The starting design is a 90-residue helical minibinder, modelled against a rubredoxin-type Fe(Cys)4 protein from Desulfocurvibacter africanus. Every structure and binding effect described here is computed rather than measured.

Target sequence: MTEKTSENMRQALADTSLEAARNSVLAKLAQKSERPNAARLLKALALADEAQARRILALARGKLGGLDDGLRDLAQRKAQEDALRLKQEQALAEGRATEAALFGQILQAGRSHAELLTDPDKSPPVLFVCQICGYLIHTEAPENCPVCQAVRERFDKVE

Starting binder: NKSKSFKSKILKNFLKFLKEQLKDAKKLFKNPKDIKLIKKEMKKALKEFKKEMKKIKDSESKKGKEKAKKLLLKHVSRMMSFIQQIFDDN

The two are predicted to dock like this:
Amino acid sequence: MTEKTSENMRQALADTSLEAARNSVLAKLAQKSERPNAARLLKALALADEAQARRILALARGKLGGLDDGLRDLAQRKAQEDALRLKQEQALAEGRATEAALFGQILQAGRSHAELLTDPDKSPPVLFVCQICGYLIHTEAPENCPVCQAVRERFDKVE
Amino acid sequence: NKSKSFKSKILKNFLKFLKEQLKDAKKLFKNPKDIKLIKKEMKKALKEFKKEMKKIKDSESKKGKEKAKKLLLKHVSRMMSFIQQIFDDN
Repeated sequence: MTEKTSENMRQALADTSLEAARNSVLAKLAQKSERPNAARLLKALALADEAQARRILALARGKLGGLDDGLRDLAQRKAQEDALRLKQEQALAEGRATEAALFGQILQAGRSHAELLTDPDKSPPVLFVCQICGYLIHTEAPENCPVCQAVRERFDKVE
Repeated sequence: NKSKSFKSKILKNFLKFLKEQLKDAKKLFKNPKDIKLIKKEMKKALKEFKKEMKKIKDSESKKGKEKAKKLLLKHVSRMMSFIQQIFDDN
């Protein structure tokens, strides 16, 4: 009965989230191609897409069981690795080493997320996130990311 | 048979990856300095990869095949990160 609107909302969330990421990448490409007007527009479009995605999620928040349910669900998703392992194996069988490595990075970074999601209220006051692969660590930015080998300068501090 | 060994298949996969990455990098990076840096790192990575592959003595066993796959993924992941870091500079 209201299932069509619920599906349309899930699709709209997926579309705006994808467009935000896509337009962020395109903005960087336009900047490097020395097309500053296009880069400015694409940066603005990425922000607009993010705002739309946040509005859709904010509306959905009234239907959720709250923060605790959201954290529990996130921890479960980050703890499940089988689908990513299968995708990595399939990519390797196809000779798609780039995609296989990407799935491996997502899987390994996800383990670091799951570790902290075990008790999110006891998370340390400072976190470091690898800009390249999303690896998350709470002590200090390492000299090299253990997942992708990005240098320390590529870690973003979150406090 | 040697040309179709598991080590040979993994090496071919790594070479295919390097070729594809260089082709894509030439489209994305207009500065020839960046392309030279990427080529230099690829040569270093390939040399290290071959050296490490040589150390896998039981490469046709299941255990040896897993070691070779992990080595491939390690070097691919490292190269992807290197290229992304250059792209994100500036």

The binder's third helix does most of the work. Its Lys69, Leu73, Val76 and Met80 lie along a mostly helical stretch of the target that includes Leu92, Ala97, Thr98, Ala101 and Leu102. Further along, the binder's Ser77, Ser81 and Gln85 hydrogen-bond to the backbone of a target loop at Val147, Cys148 and Val151. Near the binder's tail, Phe87 rests against target Lys28, Leu29 and Lys32, and Asp89 forms a salt bridge with target Arg154. The first helix adds a small patch at target Gly95 and Thr98.

Each variant is built on the best design so far, called the template, and judged against it. Substitutions are always in the binder.

Q: Would Val76→Ile leave the binder holding the target any differently?

A: Yes, it is predicted to bind more weakly. Val76, on the third helix, sits against target Ala97 and Ala101, and with isoleucine there the binder cannot be placed reliably. Isoleucine is only one carbon larger, which suggests there is little spare room. The template keeps valine.

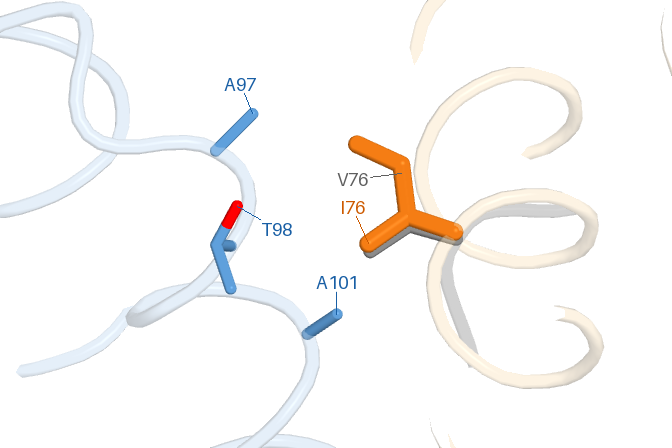
Val76→Ile near target Ala97, Thr98 and Ala101, with the old side chain in gray, the new one in orange and target residues in blue. Only one of the repeated predictions is pictured each time, with dashes for its possible hydrogen bonds; a bond that most other predictions lack is treated as absent in the text.

Q: Could Leu72→Tyr/Val76→Leu boost binding to the target?

A: No, predicted binding falls sharply. In the template, Leu72 grazes target Leu92 and Ala97, one helical turn from Val76. Enlarging both side chains leaves no dependable binding arrangement. Crowding is a plausible cause, though the blame cannot be assigned to either substitution.

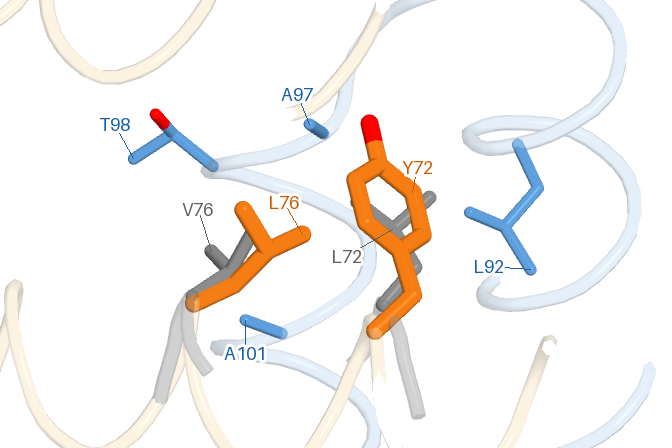
Leu72→Tyr/Val76→Leu beside target Leu92, Ala97, Thr98 and Ala101.

Q: Is Ser3→Asn a gain-of-affinity substitution?

A: No, computed affinity is essentially unchanged. Position 3 lies in a loop at the start of the binder, where neither polar side chain keeps up any contact with the target. Serine stays.

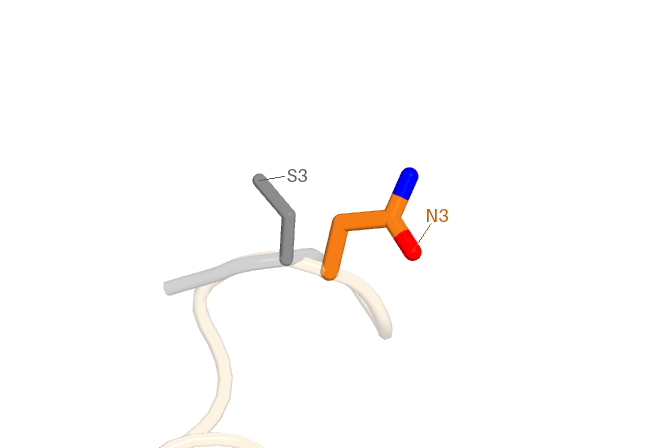
Ser3→Asn, with no target residue near enough to draw.

Q: For binding to the target, is Phe17→Val/Val76→Thr an upgrade or a downgrade?

A: Neither; it is predicted to be a sideways move. On the first helix, Phe17 leans on target Thr98, whereas valine only brushes that residue and Ala97. Thr76, close to valine in shape, keeps target Ala101 and trades Ala97 for Thr98. Binder Leu72 settles onto target Ala97, while binder Lys16 loses its hydrogen bond to the backbone of target Gly95. The gains and losses may cancel, and the template stands.

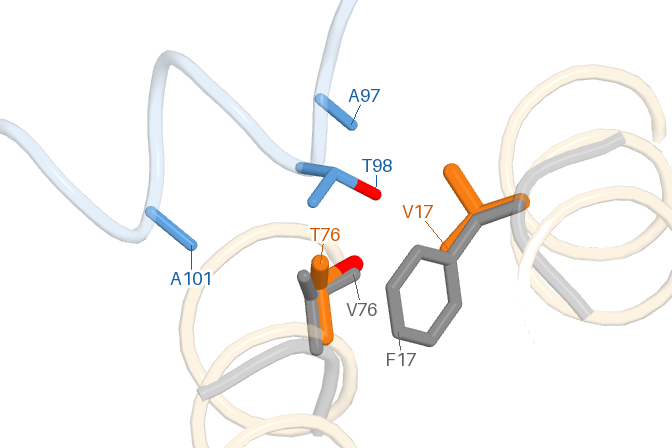
Phe17→Val/Val76→Thr with target Ala97, Thr98 and Ala101.

Q: How does Asn13→Trp/Lys16→Thr alter the way the binder recognises the target?

A: Modelled recognition worsens. Both positions are on the first helix. Tryptophan keeps asparagine's contact with target Gly95 and also reaches Leu92, but the short threonine gives up lysine's hydrogen bond to the Gly95 backbone and finds no steady partner. That loss may matter, or the bulky ring may fit awkwardly. Neither substitution is kept.

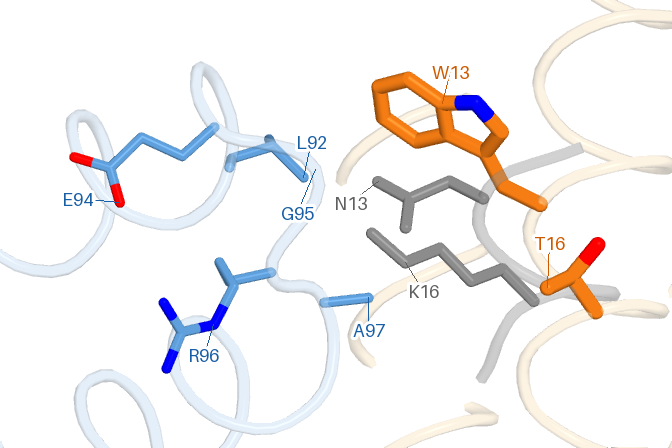
Asn13→Trp/Lys16→Thr near target Leu92, Glu94, Gly95, Arg96 and Ala97.

Q: Would Val76→Asn make the binder bind any differently from the template?

A: Yes, far more weakly, according to the prediction. Valine's fit against target Ala97 and Ala101 gives way to a complex with no trustworthy geometry. Asparagine lacks valine's compact branched shape, and the target's methyl groups probably offer its amide nothing to make up for the water it must shed.

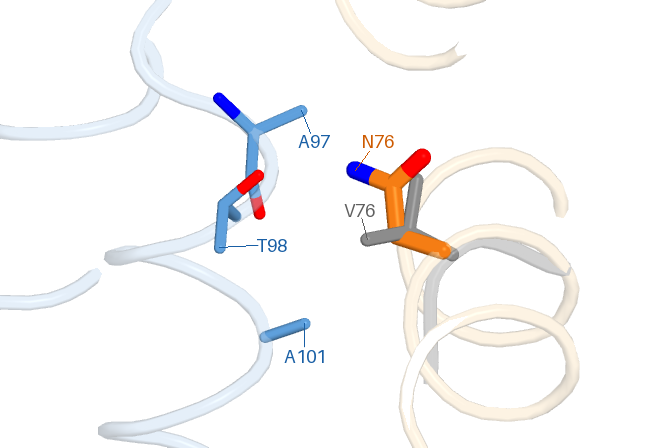
Val76→Asn overlaid on the template's pose, with target Ala97, Thr98 and Ala101.

Q: Could Leu72→Gln/Asn90→Glu tighten the binder's grip?

A: No, it is expected to reduce binding greatly. Leu72 lightly touches target Leu92 and Ala97, while Asn90, the binder's last residue, has no lasting contact. The variant has no convincing docked position. A polar amide facing nonpolar target residues is the more obvious suspect, but the new charge at the tail cannot be ruled out.

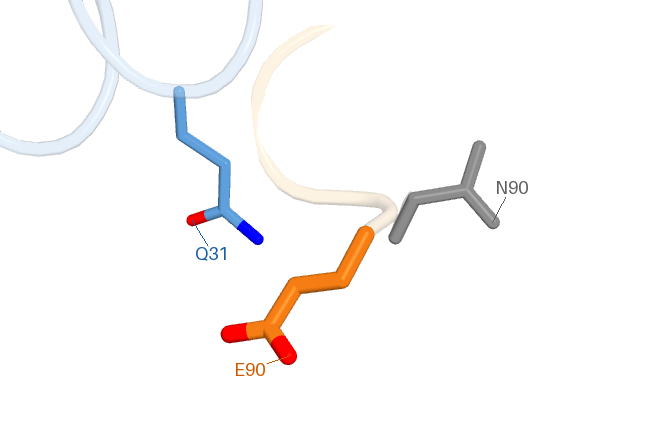
Asn90→Glu near target Gln31.

Q: Does Met80→Asn bring a gain in affinity?

A: No, it reduces predicted affinity. Met80 extends from the third helix to target Thr98 and Leu102. Asparagine only skims the first and misses the second, so this patch appears to need a longer, greasier side chain. Methionine stays.

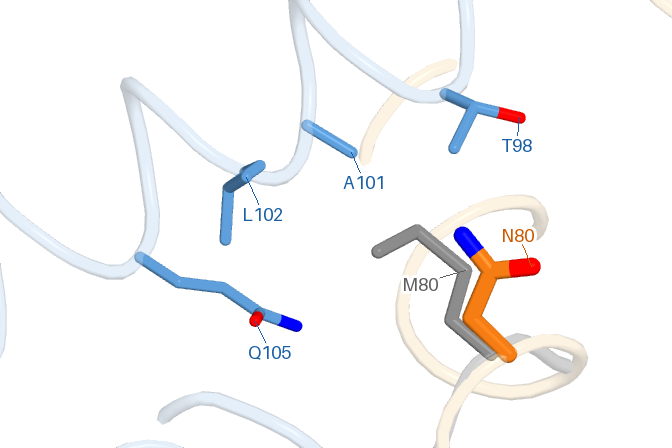
Met80→Asn facing target Thr98, Ala101, Leu102 and Gln105.

Q: Is the Asn13→Leu/Phe17→Ala variant an upgrade or a downgrade?

A: An upgrade in predicted binding, and it becomes the template. Leu13 touches target Gly95 as asparagine did, while Ala17 makes only glancing contact with target Ala97 and Thr98. The new packing appears nearby: binder Gln21 and Val76 meet target Thr98, and binder Leu72 closes onto target Ala97. Removing the phenyl ring may let the helices sit closer, although leucine's contribution cannot be separated out.

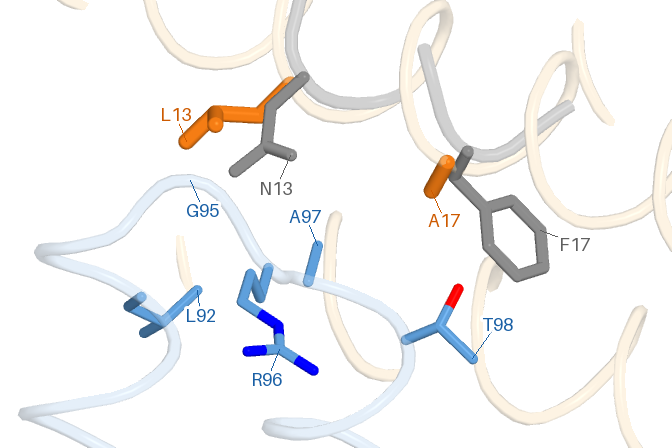
Asn13→Leu/Phe17→Ala with target Leu92, Gly95, Arg96, Ala97 and Thr98.

Q: How does Leu13→Tyr/Ser77→Phe change recognition of the target?

A: Predicted recognition becomes much worse. Tyr13 keeps target Gly95 and adds Leu92. On the third helix, Ser77 hydrogen-bonds to target Gln105 and the Val147 backbone, and phenylalanine replaces those bonds with packing against target Ala101 and Gln105. Binder Gln21 also stops packing against target Thr98. A ring at either position might prop the surfaces apart, and both are discarded.

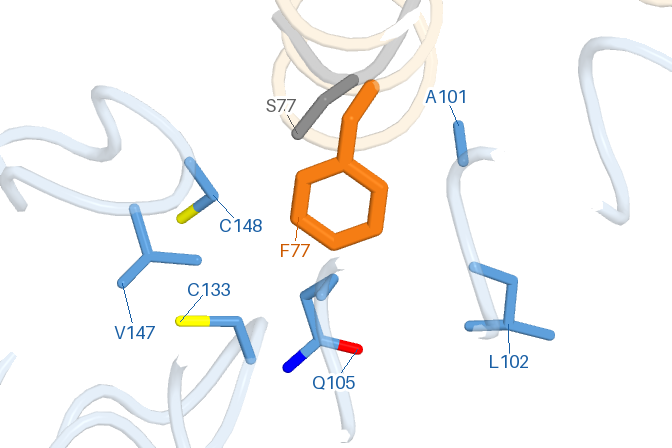
Ser77→Phe among target Ala101, Leu102, Gln105, Cys133, Val147 and Cys148.

Q: Would Leu72→Arg make any difference to binding?

A: Yes, computed binding is far weaker. Leu72 now rests on target Ala97, and with arginine the binder's placement becomes uncertain. This lone substitution shows that position 72 matters in its own right, probably because a long, charged side chain suits this nonpolar spot poorly.

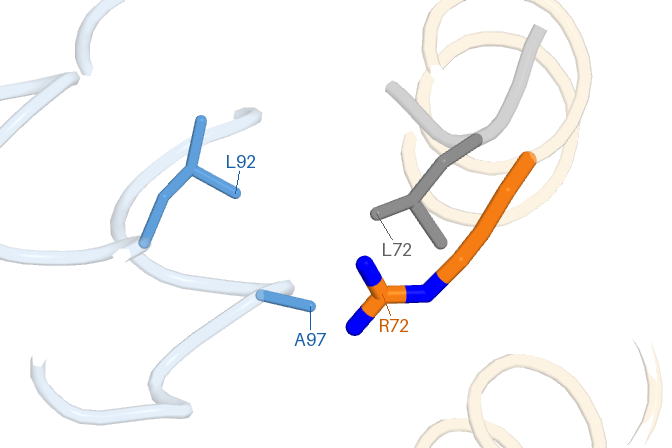
Leu72→Arg beside target Leu92 and Ala97.

Q: Could Phe87→Leu/Asp88→Leu strengthen binding?

A: Yes, it is predicted to boost binding, and both substitutions join the template. At the end of the third helix, Leu87 holds on to target Lys28 and Leu29 but gives up phenylalanine's contacts with Lys32. Asp88 only grazed the target, whereas Leu88 lies against its Lys28, Gln131 and Arg154. Lysine and arginine have long hydrocarbon stems, which may explain how leucine can suit a positively charged neighbourhood.

Elsewhere, Asp34 on the binder's second helix gains a salt bridge to target Lys32, binder Met80 reaches target Gln105, and binder Ser77 loses its bond to target Val147. The credit goes to the pair as a whole.

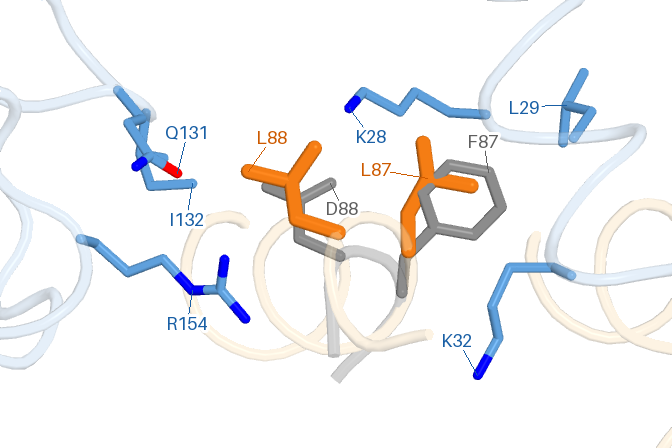
Phe87→Leu/Asp88→Leu with target Lys28, Leu29, Lys32, Gln131, Ile132 and Arg154.

Q: Is Ser77→Gly a gain-of-affinity substitution?

A: Yes, predicted affinity improves, and glycine is carried forward. Serine hydrogen-bonds to target Gln105, and glycine holds the same partner through its backbone. Binder Val76 loses its packing with target Ala101, as does binder Met80 with target Gln105, so the contacts alone do not explain the gain. Glycine usually costs a helix some stability, but shedding the side chain may ease a tight approach here.

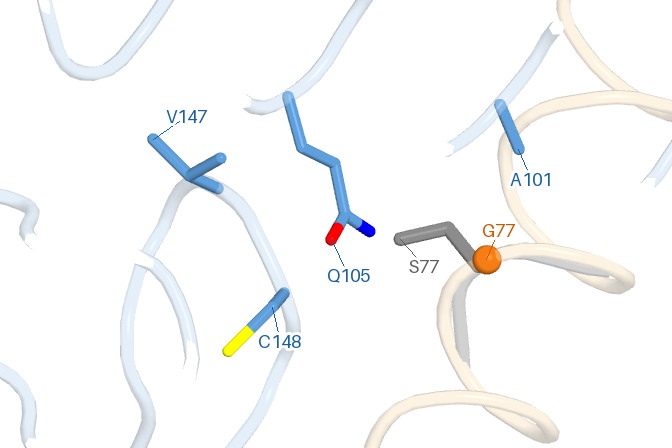
Ser77→Gly near target Ala101, Gln105, Val147 and Cys148.

Q: For binding, does Leu88→Phe/Asp89→Ser count as an upgrade or a downgrade?

A: Neither; modelled binding is about level, so the template is retained. Phe88 keeps target Lys28 and exchanges Gln131 and Arg154 for Ile132. In the binder's tail, Ser89 only brushes target Arg154, where aspartate made a salt bridge. Either that bridge is worth little or the new ring makes up for it.

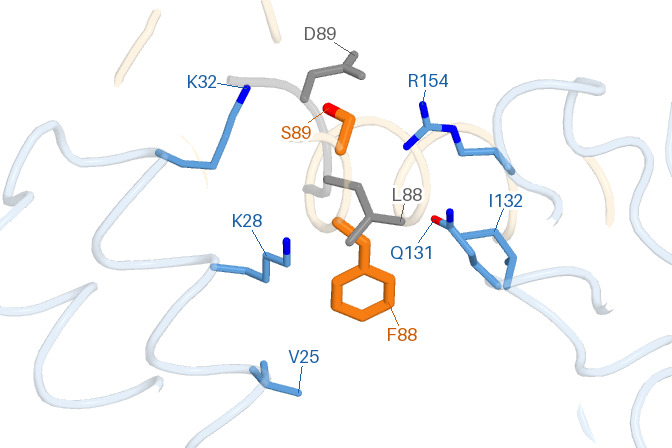
Leu88→Phe/Asp89→Ser with target Val25, Lys28, Lys32, Gln131, Ile132 and Arg154.

Q: How does Val76→Thr on its own affect recognition?

A: Predicted recognition is essentially unchanged. Threonine preserves valine's contacts with target Ala97 and Thr98 and adds Ala101. Given how isoleucine and asparagine fared on the starting design, the position seems to want valine's size and branching, and to accept a hydroxyl within that shape. The template keeps valine.

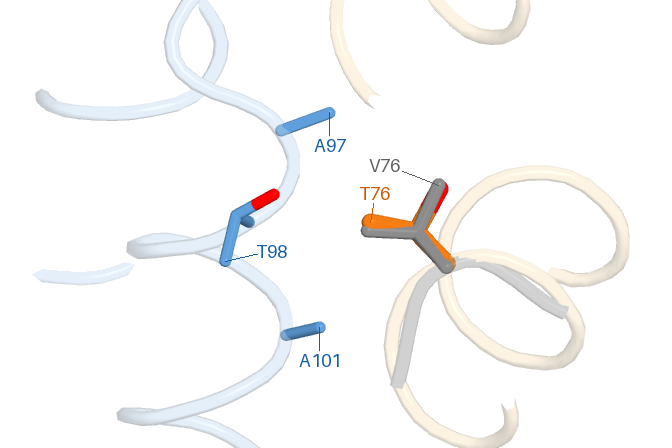
Val76→Thr against target Ala97, Thr98 and Ala101.

Q: Would Asp34→Glu/Gln85→Tyr leave binding any different from the template's?

A: Yes, it is predicted to be much weaker. Glu34 maintains the salt bridge to target Lys32. Tyr85 still touches target Val151 and Arg154, but loses Gln85's hydrogen bonds to both, along with its packing against target Ile132 and Ala150.

The disturbance runs along the third helix. Binder Met80 and Gln84 lose their packing with target Ala101 and Ile132 respectively, and binder Ser81 switches its hydrogen bond from target Cys148 to Gln105, though binder Leu73 gains target Gln88. Tyrosine is the likelier culprit, but it is not tested alone.

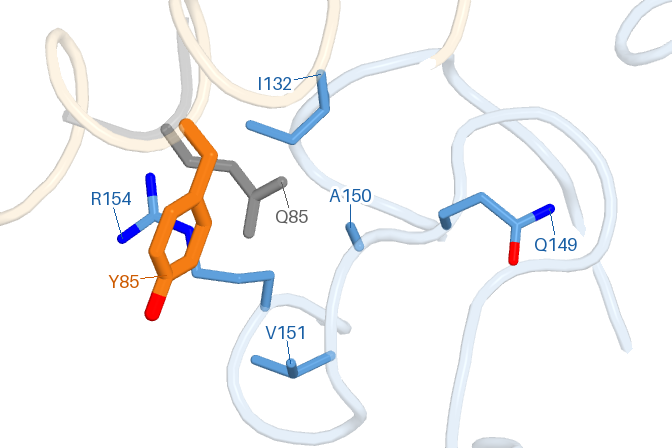
Gln85→Tyr beside target Ile132, Gln149, Ala150, Val151 and Arg154.

Q: Could Lys69→Ser/Asp89→Gln boost the binder's hold on the target?

A: No, binding is expected to stay level, and the pair is not adopted. Ser69 loses lysine's contact with target Leu92. Gln89 gives up the salt bridge to target Arg154 and only skims Lys32. Both positions lie at the ends of the interface, where these contacts appear dispensable.

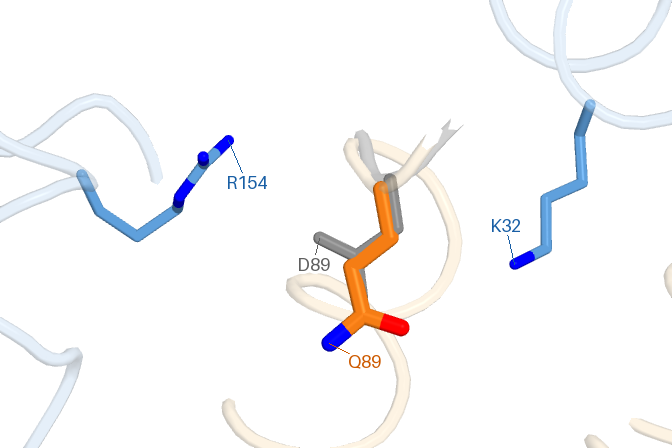
Asp89→Gln near target Lys32 and Arg154.

The best design overall is Asn13→Leu/Phe17→Ala/Ser77→Gly/Phe87→Leu/Asp88→Leu. It is predicted to bind far better than the starting design, and its interface is modelled with confidence.

Final binder: NKSKSFKSKILKLFLKALKEQLKDAKKLFKNPKDIKLIKKEMKKALKEFKKEMKKIKDSESKKGKEKAKKLLLKHVGRMMSFIQQILLDN

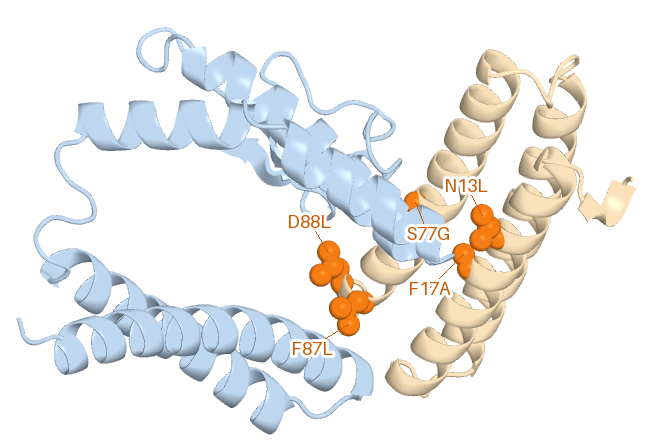
The whole final complex, with the target in pale blue, the binder in pale orange and side chains that differ from the start as orange spheres.

For this target, the predictions favor a helix that lies close against its Ala97, Thr98, Ala101 and Leu102. On the binder, that means leucines at 72 and 73, a small branched valine or threonine at 76, and a long nonpolar methionine at 80. Glycine does better than serine at 77, facing target Gln105.

Further along, the favored design keeps Ser81 and Gln85 hydrogen-bonded to the target's loop backbone and sets leucines at 87 and 88 against the patch around target Lys28. On the first helix, leucine at 13 and alanine at 17 are favored as a pair. Binder positions 3, 69 and 89 look more forgiving.

The clearest things to avoid are arginine at 72, isoleucine or asparagine at 76, and asparagine at 80, each of which lowers predicted binding by itself. Large aromatic rings at 13, 72, 77 and 85 also deserve caution, although that evidence comes only from paired substitutions.